# Side-chain swaps in a minibinder against a family I36 peptidase inhibitor

A tryptophan in a loop between two strands marked the binding site on this target, a family I36 peptidase inhibitor from Planobispora (possibly a single domain of it). The site also included an arginine-rich N-terminal strand and a loop with two consecutive prolines.

Target sequence: MRRFLRRRFLVPLALASMTGALLSAPPAHAARSDCPGNAFCLWVDANYPGRPWSIGGDWDYGTCWNLPPSINNKASSTYNRRARGITLYDGANCTTMIGEIGPQRFYPTLSINDKITSIRFESW

Starting minibinder, 92 residues: HLMLEVEVLIEDGENRYSVVFIFDSRKDTVTMLLNVNKDGKSLSIDEEVKVEDMGDLAWMLQQALDNGPLSKEVFNAFMEALNEVREFIKSL

Predicted structure:
Amino acid sequence: MRRFLRRRFLVPLALASMTGALLSAPPAHAARSDCPGNAFCLWVDANYPGRPWSIGGDWDYGTCWNLPPSINNKASSTYNRRARGITLYDGANCTTMIGEIGPQRFYPTLSINDKITSIRFESW
Amino acid sequence: HLMLEVEVLIEDGENRYSVVFIFDSRKDTVTMLLNVNKDGKSLSIDEEVKVEDMGDLAWMLQQALDNGPLSKEVFNAFMEALNEVREFIKSL
């Protein structure tokens, strides 16, 4: 077993390295593409604003994941960038199914707005 | 404007575990980037919280332990790194 620990104090160097070409850039706070590949993403507000909460990979299908308090019962937009489906629940520990999201599907608003409490990775 | 990044990488045979915690003093947030490759399976989690809510990151690490991605040894190492970030913030 090899362990690597690194600590870095990062000073943003934007003062010297950013150029005026960025002056025409659109706001980046509403971007579905911020969801990582092979991940399921949730945003608190509709239309994908800001940094999403995300969970991805292919860990044991059928595994239940409870949402952390920061996104639990708060999600208003979704993007499933995984190759497999996600089942949505309005109760912890994958109780009370309220919907499913298939591979590559995205919803800028949710009919089940603010109800998602847990999710299950599906093999489909 | 102060940013602290703490990264832990653990390799155990073909298994690979990493966490990155990023404190941003301007936003008053901590971001956790968790990545696991274990026994041919993968997990990634990206979660940003306000500093006052850093307990949510510990809560997610515990769930990753309970669901199998993390061993107790890896979980303990990642919790030590999270506590290091918490102690650094307290020292400010």

All structures and outcomes below came from computational predictions of the interface, and none was measured.

In the starting model, the binder's first strand paired with the target's N-terminal strand, and its fourth strand ran along target residues Ser54 to Trp59. Its first helix covered the target's Trp65 to Pro69. Each variant was built on the reference, the best design up to that point, and compared with it. Swaps always refer to the binder.

## E5R, L43A and P69N

Against the starting design, E5R/L43A/P69N was predicted to be far worse. Binder Glu5, in the first strand, had made a salt bridge and backbone hydrogen bonding with target Arg8. Arg5 paired with target Phe9 instead, and binder Met3 moved from target Leu10 to Val11, so the pairing slipped by one residue.

In the fourth strand, Ala43 traded the leucine's contacts with target Ile55 and Trp65 for Gly57 and Trp59. The binder's loop residue Asn69 kept target Trp59 but lost Trp65. Repulsion from the target's arginines may have driven the slip, though no swap was isolated. All three were dropped.

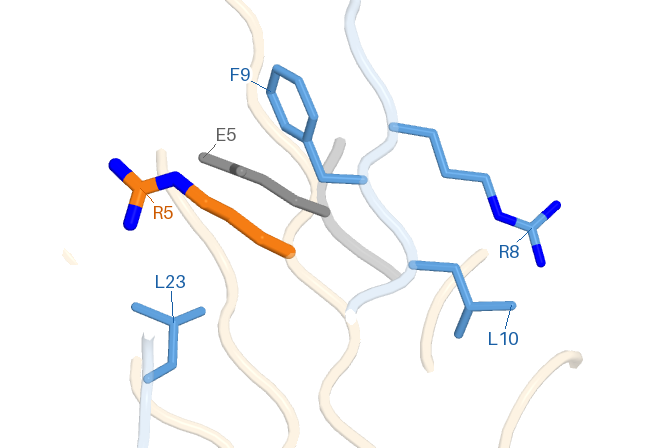
E5R near target Arg8, Phe9, Leu10 and Leu23, with the old side chain gray, the new one orange and target residues blue. In every panel, a dashed line is a polar contact in that particular model; the description keeps to bonds found in a majority of the models.

## D46N, E80H and E84K

Predicted affinity for the D46N/E80H/E84K variant stayed about the same. Asn46, in the fourth strand, kept its backbone bonding to target Ser54 but lost the aspartate's salt bridge to Arg51. In the second helix, His80 and Lys84 gave up the bridges to target Arg3 and Arg7.

The pose shifted, and binder Met3 and Glu5 lost their backbone pairing. Binder Glu48 picked up a bridge to target Arg51, which may have partly compensated. The reference was kept.

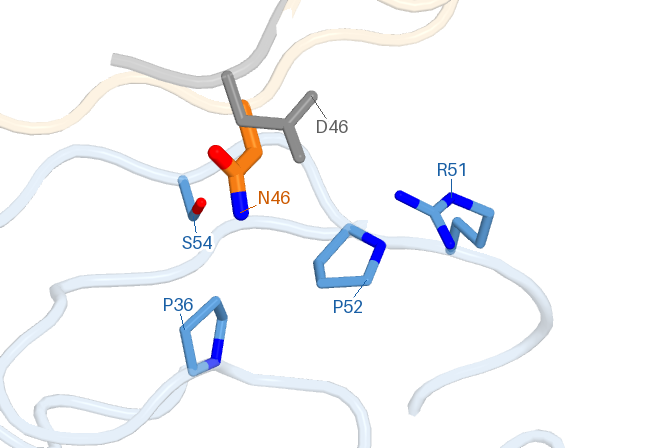
D46N with target Pro36, Arg51, Pro52 and Ser54.

## S42T

Per the model, S42T probably left recognition of the target intact. Binder Ser42, in the fourth strand, paired with the backbone of target Asp58 and Trp59 and made further hydrogen bonds to Asp58. Threonine, which also carries a hydroxyl, reproduced them all. Binder Met60 gained contact with target Trp65 without evident benefit, and serine stayed.

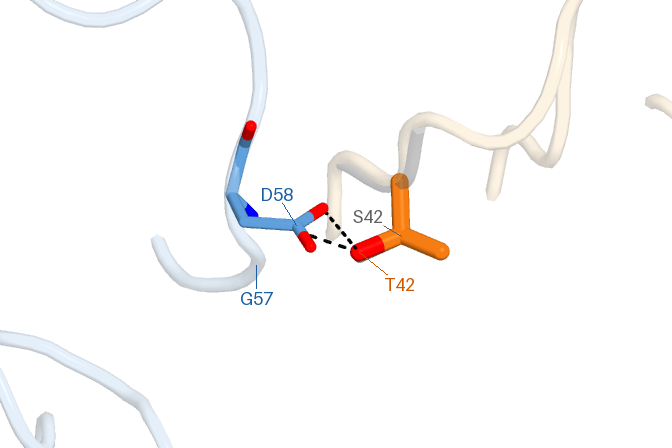
S42T beside target Gly57 and Asp58.

## W59F

Compared with the reference, W59F was predicted to be better. Binder Trp59, in the first helix, had rested against target Asn66, Leu67, Pro68 and Pro69, and phenylalanine covered the same residues. Neighboring binder Met60 gained target Trp53 and Trp65, while binder Glu47 lost its hydrogen bond to target Ser70 and binder Pro69 lost target Trp65.

The smaller side chain may have let the helix settle more comfortably while still offering the target's prolines a nonpolar surface. W59F became the reference.

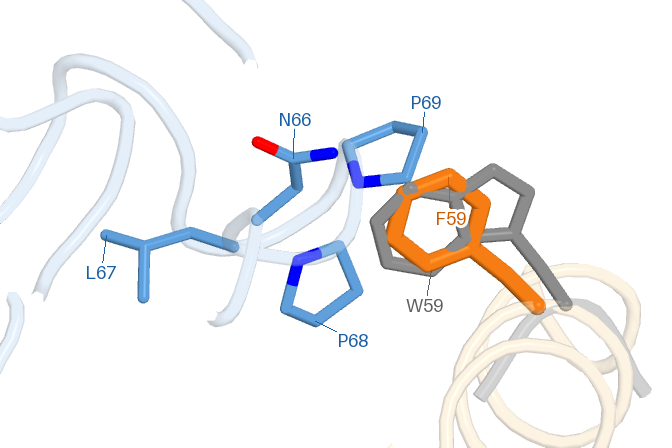
W59F against target Asn66, Leu67, Pro68 and Pro69.

## S42T, P69V and A77S

The S42T/P69V/A77S variant showed little change in predicted affinity. Thr42 again preserved the serine's bonds. Binder Val69 reached target Trp65 as well as Trp59, whereas the proline now met only Trp59. Ser77, in the second helix, only grazed target Arg3, as alanine had.

Binder Asn67 lost its backbone hydrogen bond to target Trp59, perhaps offsetting the added packing. None of these swaps was retained.

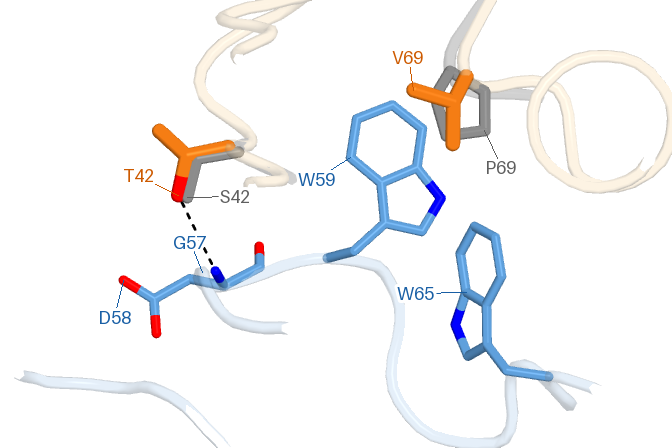
S42T and P69V with target Gly57, Asp58, Trp59 and Trp65.

## I10V, E11M and S42K

In the model, I10V/E11M/S42K probably preserved recognition. In the first strand, the shorter Val10 held target Met1 but no longer reached Arg3. Met11 lost the glutamate's salt bridge to target Arg2 and kept the backbone pairing.

Lys42 likewise remained paired with target Asp58 and Trp59, without forming a salt bridge to the aspartate. Main-chain bonding seemed to matter more here than side-chain identity. The reference did not change.

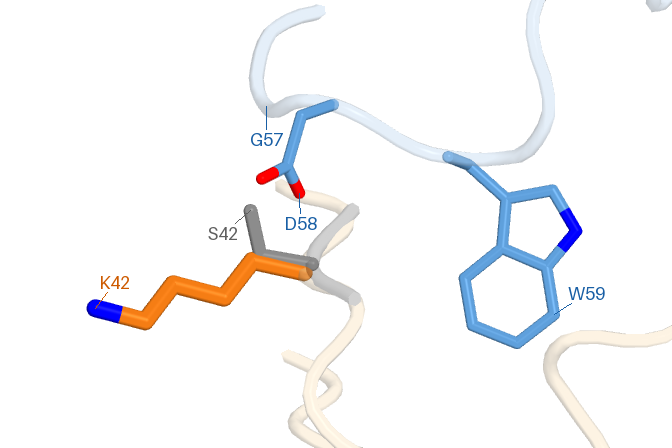
S42K alongside target Gly57, Asp58 and Trp59.

## S44T, F59M and P69V

Set against the reference, S44T/F59M/P69V was computed to be equivalent. Thr44, in the fourth strand, kept the serine's backbone pairing with target Gly56 and added a side-chain hydrogen bond to that backbone. Binder Met59 touched only target Pro69, a smaller footprint than phenylalanine's, while binder Val69 again added target Trp65. Gains and losses may have canceled, and the variant was set aside.

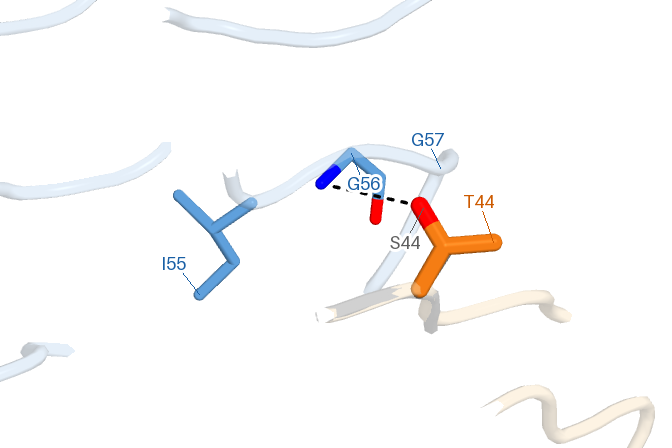
S44T near target Ile55, Gly56 and Gly57.

## H1D, S44Q and L57H

Predicted affinity for the H1D/S44Q/L57H variant went up. Gln44 stayed paired with target Gly56, and its longer side chain formed a hydrogen bond to the backbone of Gly57. Glycines leave their backbone accessible, which suits an amide reaching across. The binder's terminal Asp1 touched target Pro12 as histidine had, and position 57 in the first helix made no lasting target contact with either side chain.

Binder Glu47 also gained a hydrogen bond to target Trp53, while binder Asp56 lost target Pro69. The new polar contacts offered a plausible explanation, but credit could not be assigned to one swap. All three joined W59F in the new reference.

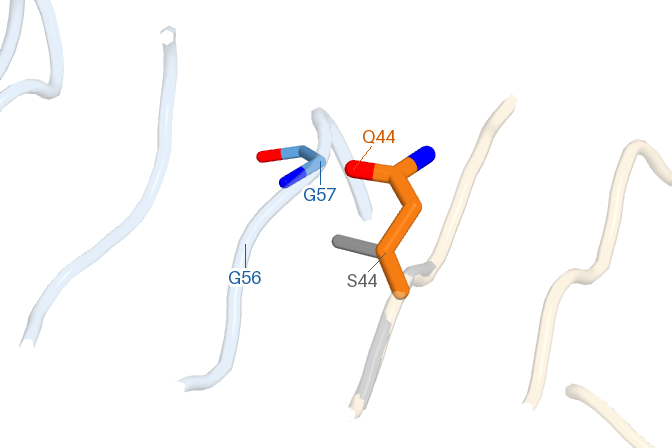
S44Q with target Gly56 and Gly57.

## E48D

According to the model, E48D probably left recognition unaffected. Binder Glu48, in the fourth strand, lay against target Arg51, and the shorter aspartate did the same. Neither formed a salt bridge in this comparison, so the length of the acid apparently mattered little. Glutamate was kept.

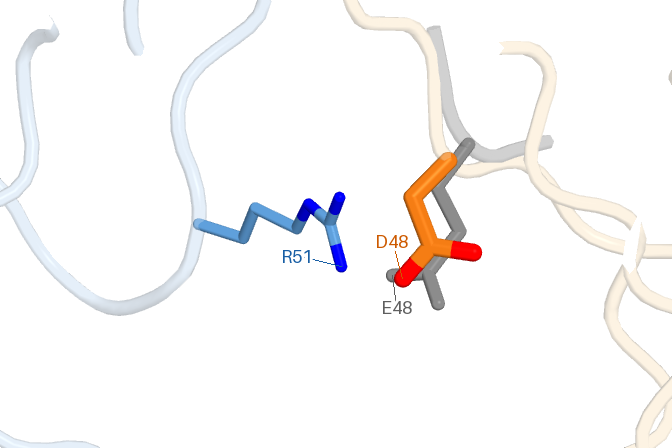
E48D next to target Arg51.

## F59M

On its own, F59M was predicted to be on a par with the reference. Binder Met59 retained target Asn66 and Pro68 but lost Leu67 and Pro69. Elsewhere, binder Gln44 moved its hydrogen bond from target Gly57 to Gly37.

An aromatic ring therefore seemed unnecessary at binder position 59. Both phenylalanine and methionine are hydrophobic and smaller than tryptophan, consistent with a preference for moderate bulk. Phenylalanine remained.

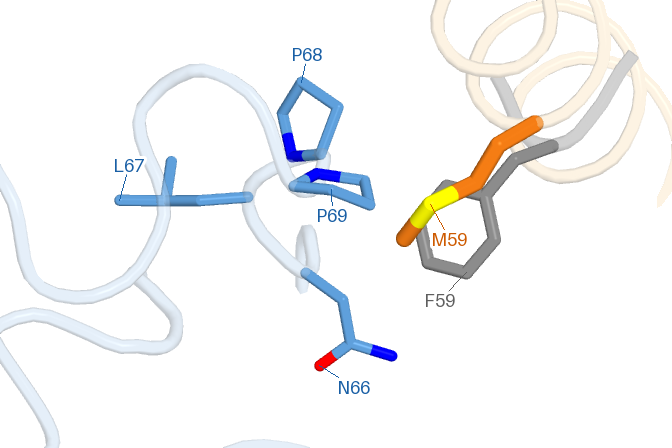
F59M facing target Asn66, Leu67, Pro68 and Pro69.

## E11L, S42T and N67K

Predicted affinity held roughly steady for E11L/S42T/N67K. Leu11 exchanged the salt bridge to target Arg2 for nonpolar contact with Phe4, keeping its backbone pairing. Thr42 behaved like serine.

At the end of the first helix, Lys67 lost the asparagine's backbone bond to target Trp59. It still hydrogen-bonded to the backbone of target Cys64 and lay along Thr63 and Trp65, perhaps enough to replace asparagine. The swaps were not carried forward.

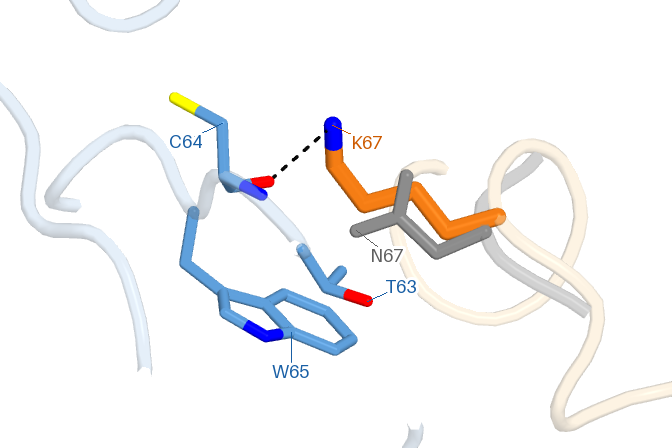
N67K with target Thr63, Cys64 and Trp65.

## V8L

The model suggested that V8L neither helped nor harmed recognition. Binder Val8, in the first strand, only brushed target Arg3, Phe4 and Leu5. The longer leucine made firmer contact with Leu5, but this hydrophobic addition was apparently too minor to register. Valine stayed.

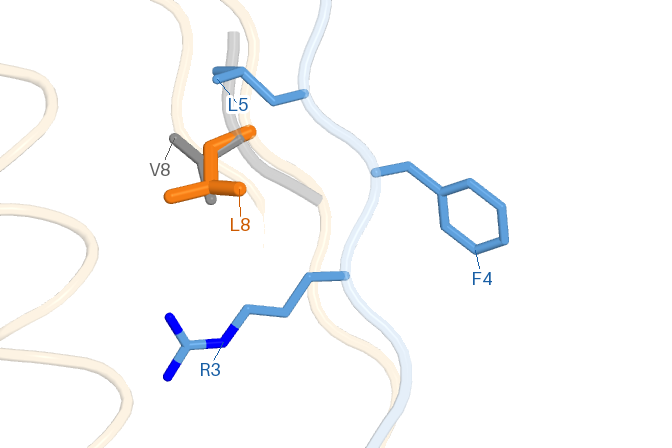
V8L near target Arg3, Phe4 and Leu5.

## L2W

Relative to the reference, L2W was modeled as equivalent. Binder Leu2, in the N-terminal loop, had touched target Phe9. Tryptophan lay against target Pro12 instead, and binder Asp1 lost its contact with that proline. The large ring seemed to redistribute contacts at the edge of the interface, and it was not adopted.

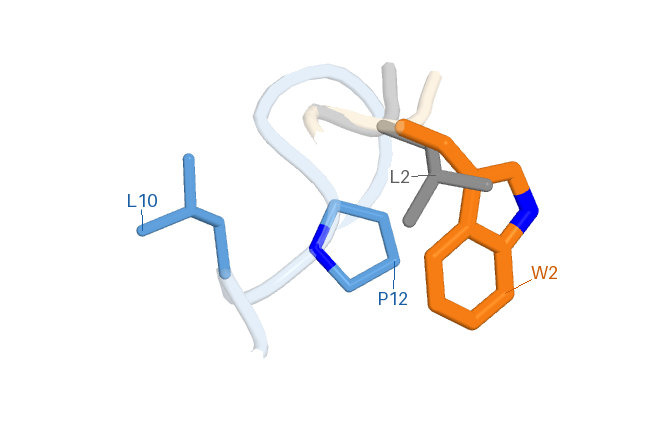
L2W with target Leu10 and Pro12, the old binder overlaid on the new pose.

## E7Q, V8T and L43K

The predicted affinity of E7Q/V8T/L43K was essentially unchanged. In the first strand, Gln7 kept the glutamate's backbone pairing with target Arg6 and added a hydrogen bond to its side chain. Thr8 remained as peripheral as valine.

Lys43 left target Ile55 and Trp65 for Asp58 and Trp59. Binder Lys38 and Lys41 lost target Trp59, while binder Ile45 gained it. The leucine's hydrophobic contacts thus appeared replaceable, which cautioned against blaming their loss alone for the E5R/L43A/P69N result. The reference stood.

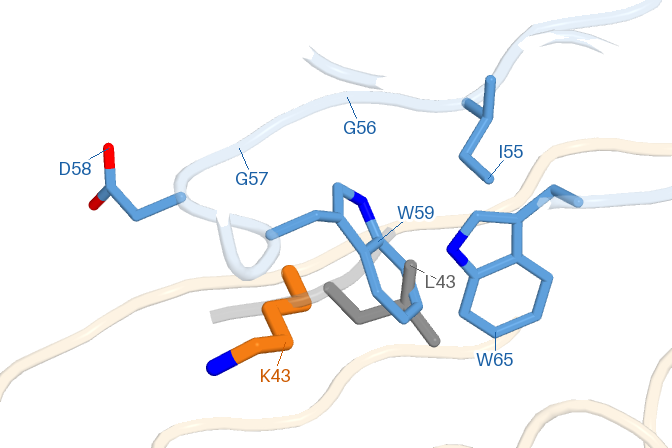
L43K among target Ile55, Gly56, Gly57, Asp58, Trp59 and Trp65.

## E7Q, L9F and S42A

Per the model, E7Q/L9F/S42A probably maintained recognition. Gln7 again hydrogen-bonded to target Arg6. Binder Phe9 kept the leucine's backbone pairing with target Phe4 and added side-chain contact with it.

Ala42, lacking a hydroxyl, lost the serine's side-chain bond to the backbone of target Asp58, yet stayed paired with Asp58 and Trp59. That hydroxyl appeared dispensable, at least in this combination. No swap was kept.

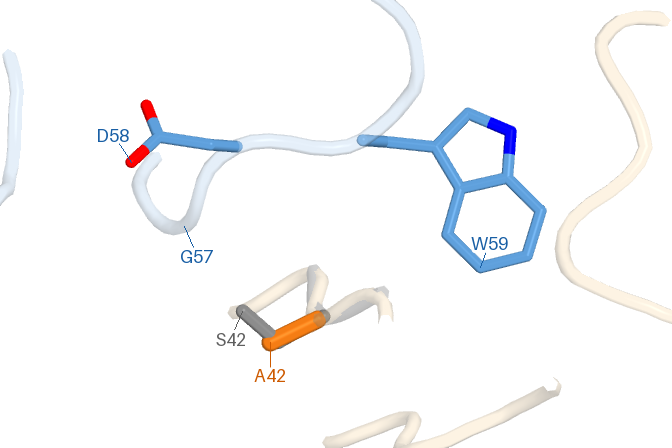
S42A beside target Gly57, Asp58 and Trp59.

## E11R, Q44E and E47K

Against the reference, E11R/Q44E/E47K was predicted to be worse. Arg11 stayed paired with target Arg2 but replaced a salt bridge with like charges. Glu44 kept its pairing with target Gly56 and lost the bond to Gly57, where a carboxylate could not act as a donor as the amide could. Lys47, in the fourth strand, still touched target Trp53 but no longer hydrogen-bonded to it. Binder Glu48 also lost target Arg51.

Uncharged residues at binder position 11 had been tolerated, so the missing salt bridge alone was an unlikely cause. Charge repulsion or the lost hydrogen bonds could have contributed. The variant was dropped.

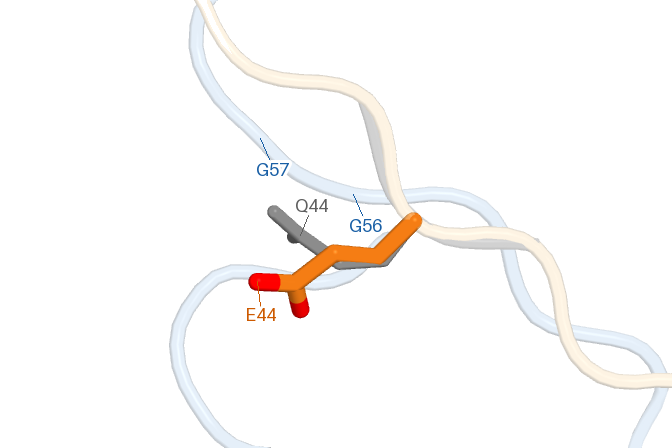
Q44E with target Gly56 and Gly57.

## E11Y

Predicted affinity for the E11Y variant stayed about the same. Tyr11 kept the backbone pairing with target Arg2, lost the salt bridge and gained contact with target Phe4. This single swap supported the inference that binder position 11 could do without its negative charge. Glutamate was retained.

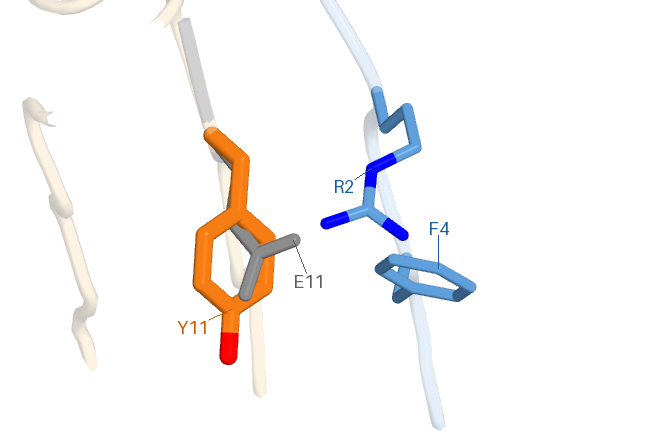
E11Y near target Arg2 and Phe4.

## The resulting design and the target's preferences

The best design overall carried H1D, S44Q, L57H and W59F. It was predicted to bind better than the starting design, with a confidently modeled interface.

Final sequence: DLMLEVEVLIEDGENRYSVVFIFDSRKDTVTMLLNVNKDGKSLQIDEEVKVEDMGDHAFMLQQALDNGPLSKEVFNAFMEALNEVREFIKSL

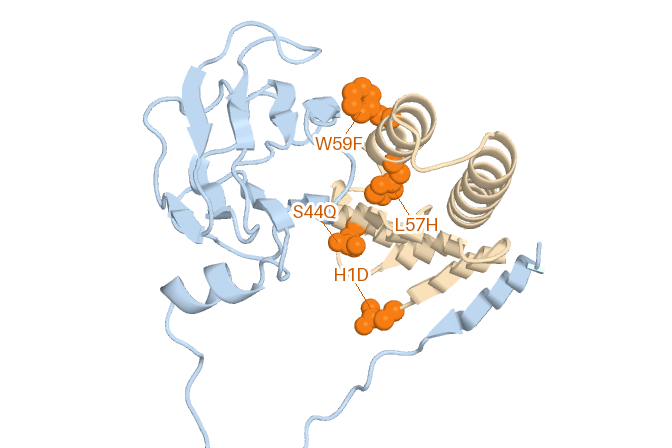
The whole final complex, with the target pale blue, the binder pale orange and side chains that differ from the start as orange spheres.

The predictions favored a binder that paired along two target strands. Binder positions 3, 5, 7, 9 and 11 followed the target from Leu10 to Arg2, and positions 42, 44 and 46 followed it from Trp59 to Ser54. Side chains at some of these positions were flexible: 42 accepted serine, threonine, lysine or alanine, and 11 accepted glutamate, methionine, leucine or tyrosine.

Over the target's proline loop, the predictions favored a medium-sized hydrophobic residue at binder position 59. Phenylalanine outperformed tryptophan, and methionine matched phenylalanine. Binder Met60, Gln63 and Asn67 completed the helical face over target Trp53 and Trp65. The preferred design also had glutamine at 44 and glutamate at 47, hydrogen-bonding to target Gly57 and Trp53, though neither contribution was isolated.

The predictions argued for avoiding arginine at binder positions 5 and 11, opposite the target's own arginines, along with a slipped strand register and the joint loss of the hydrogen bonds at 44 and 47. Each warning rested on a variant with several swaps. Extra bulk at binder positions 2 and 8 brought no predicted gain.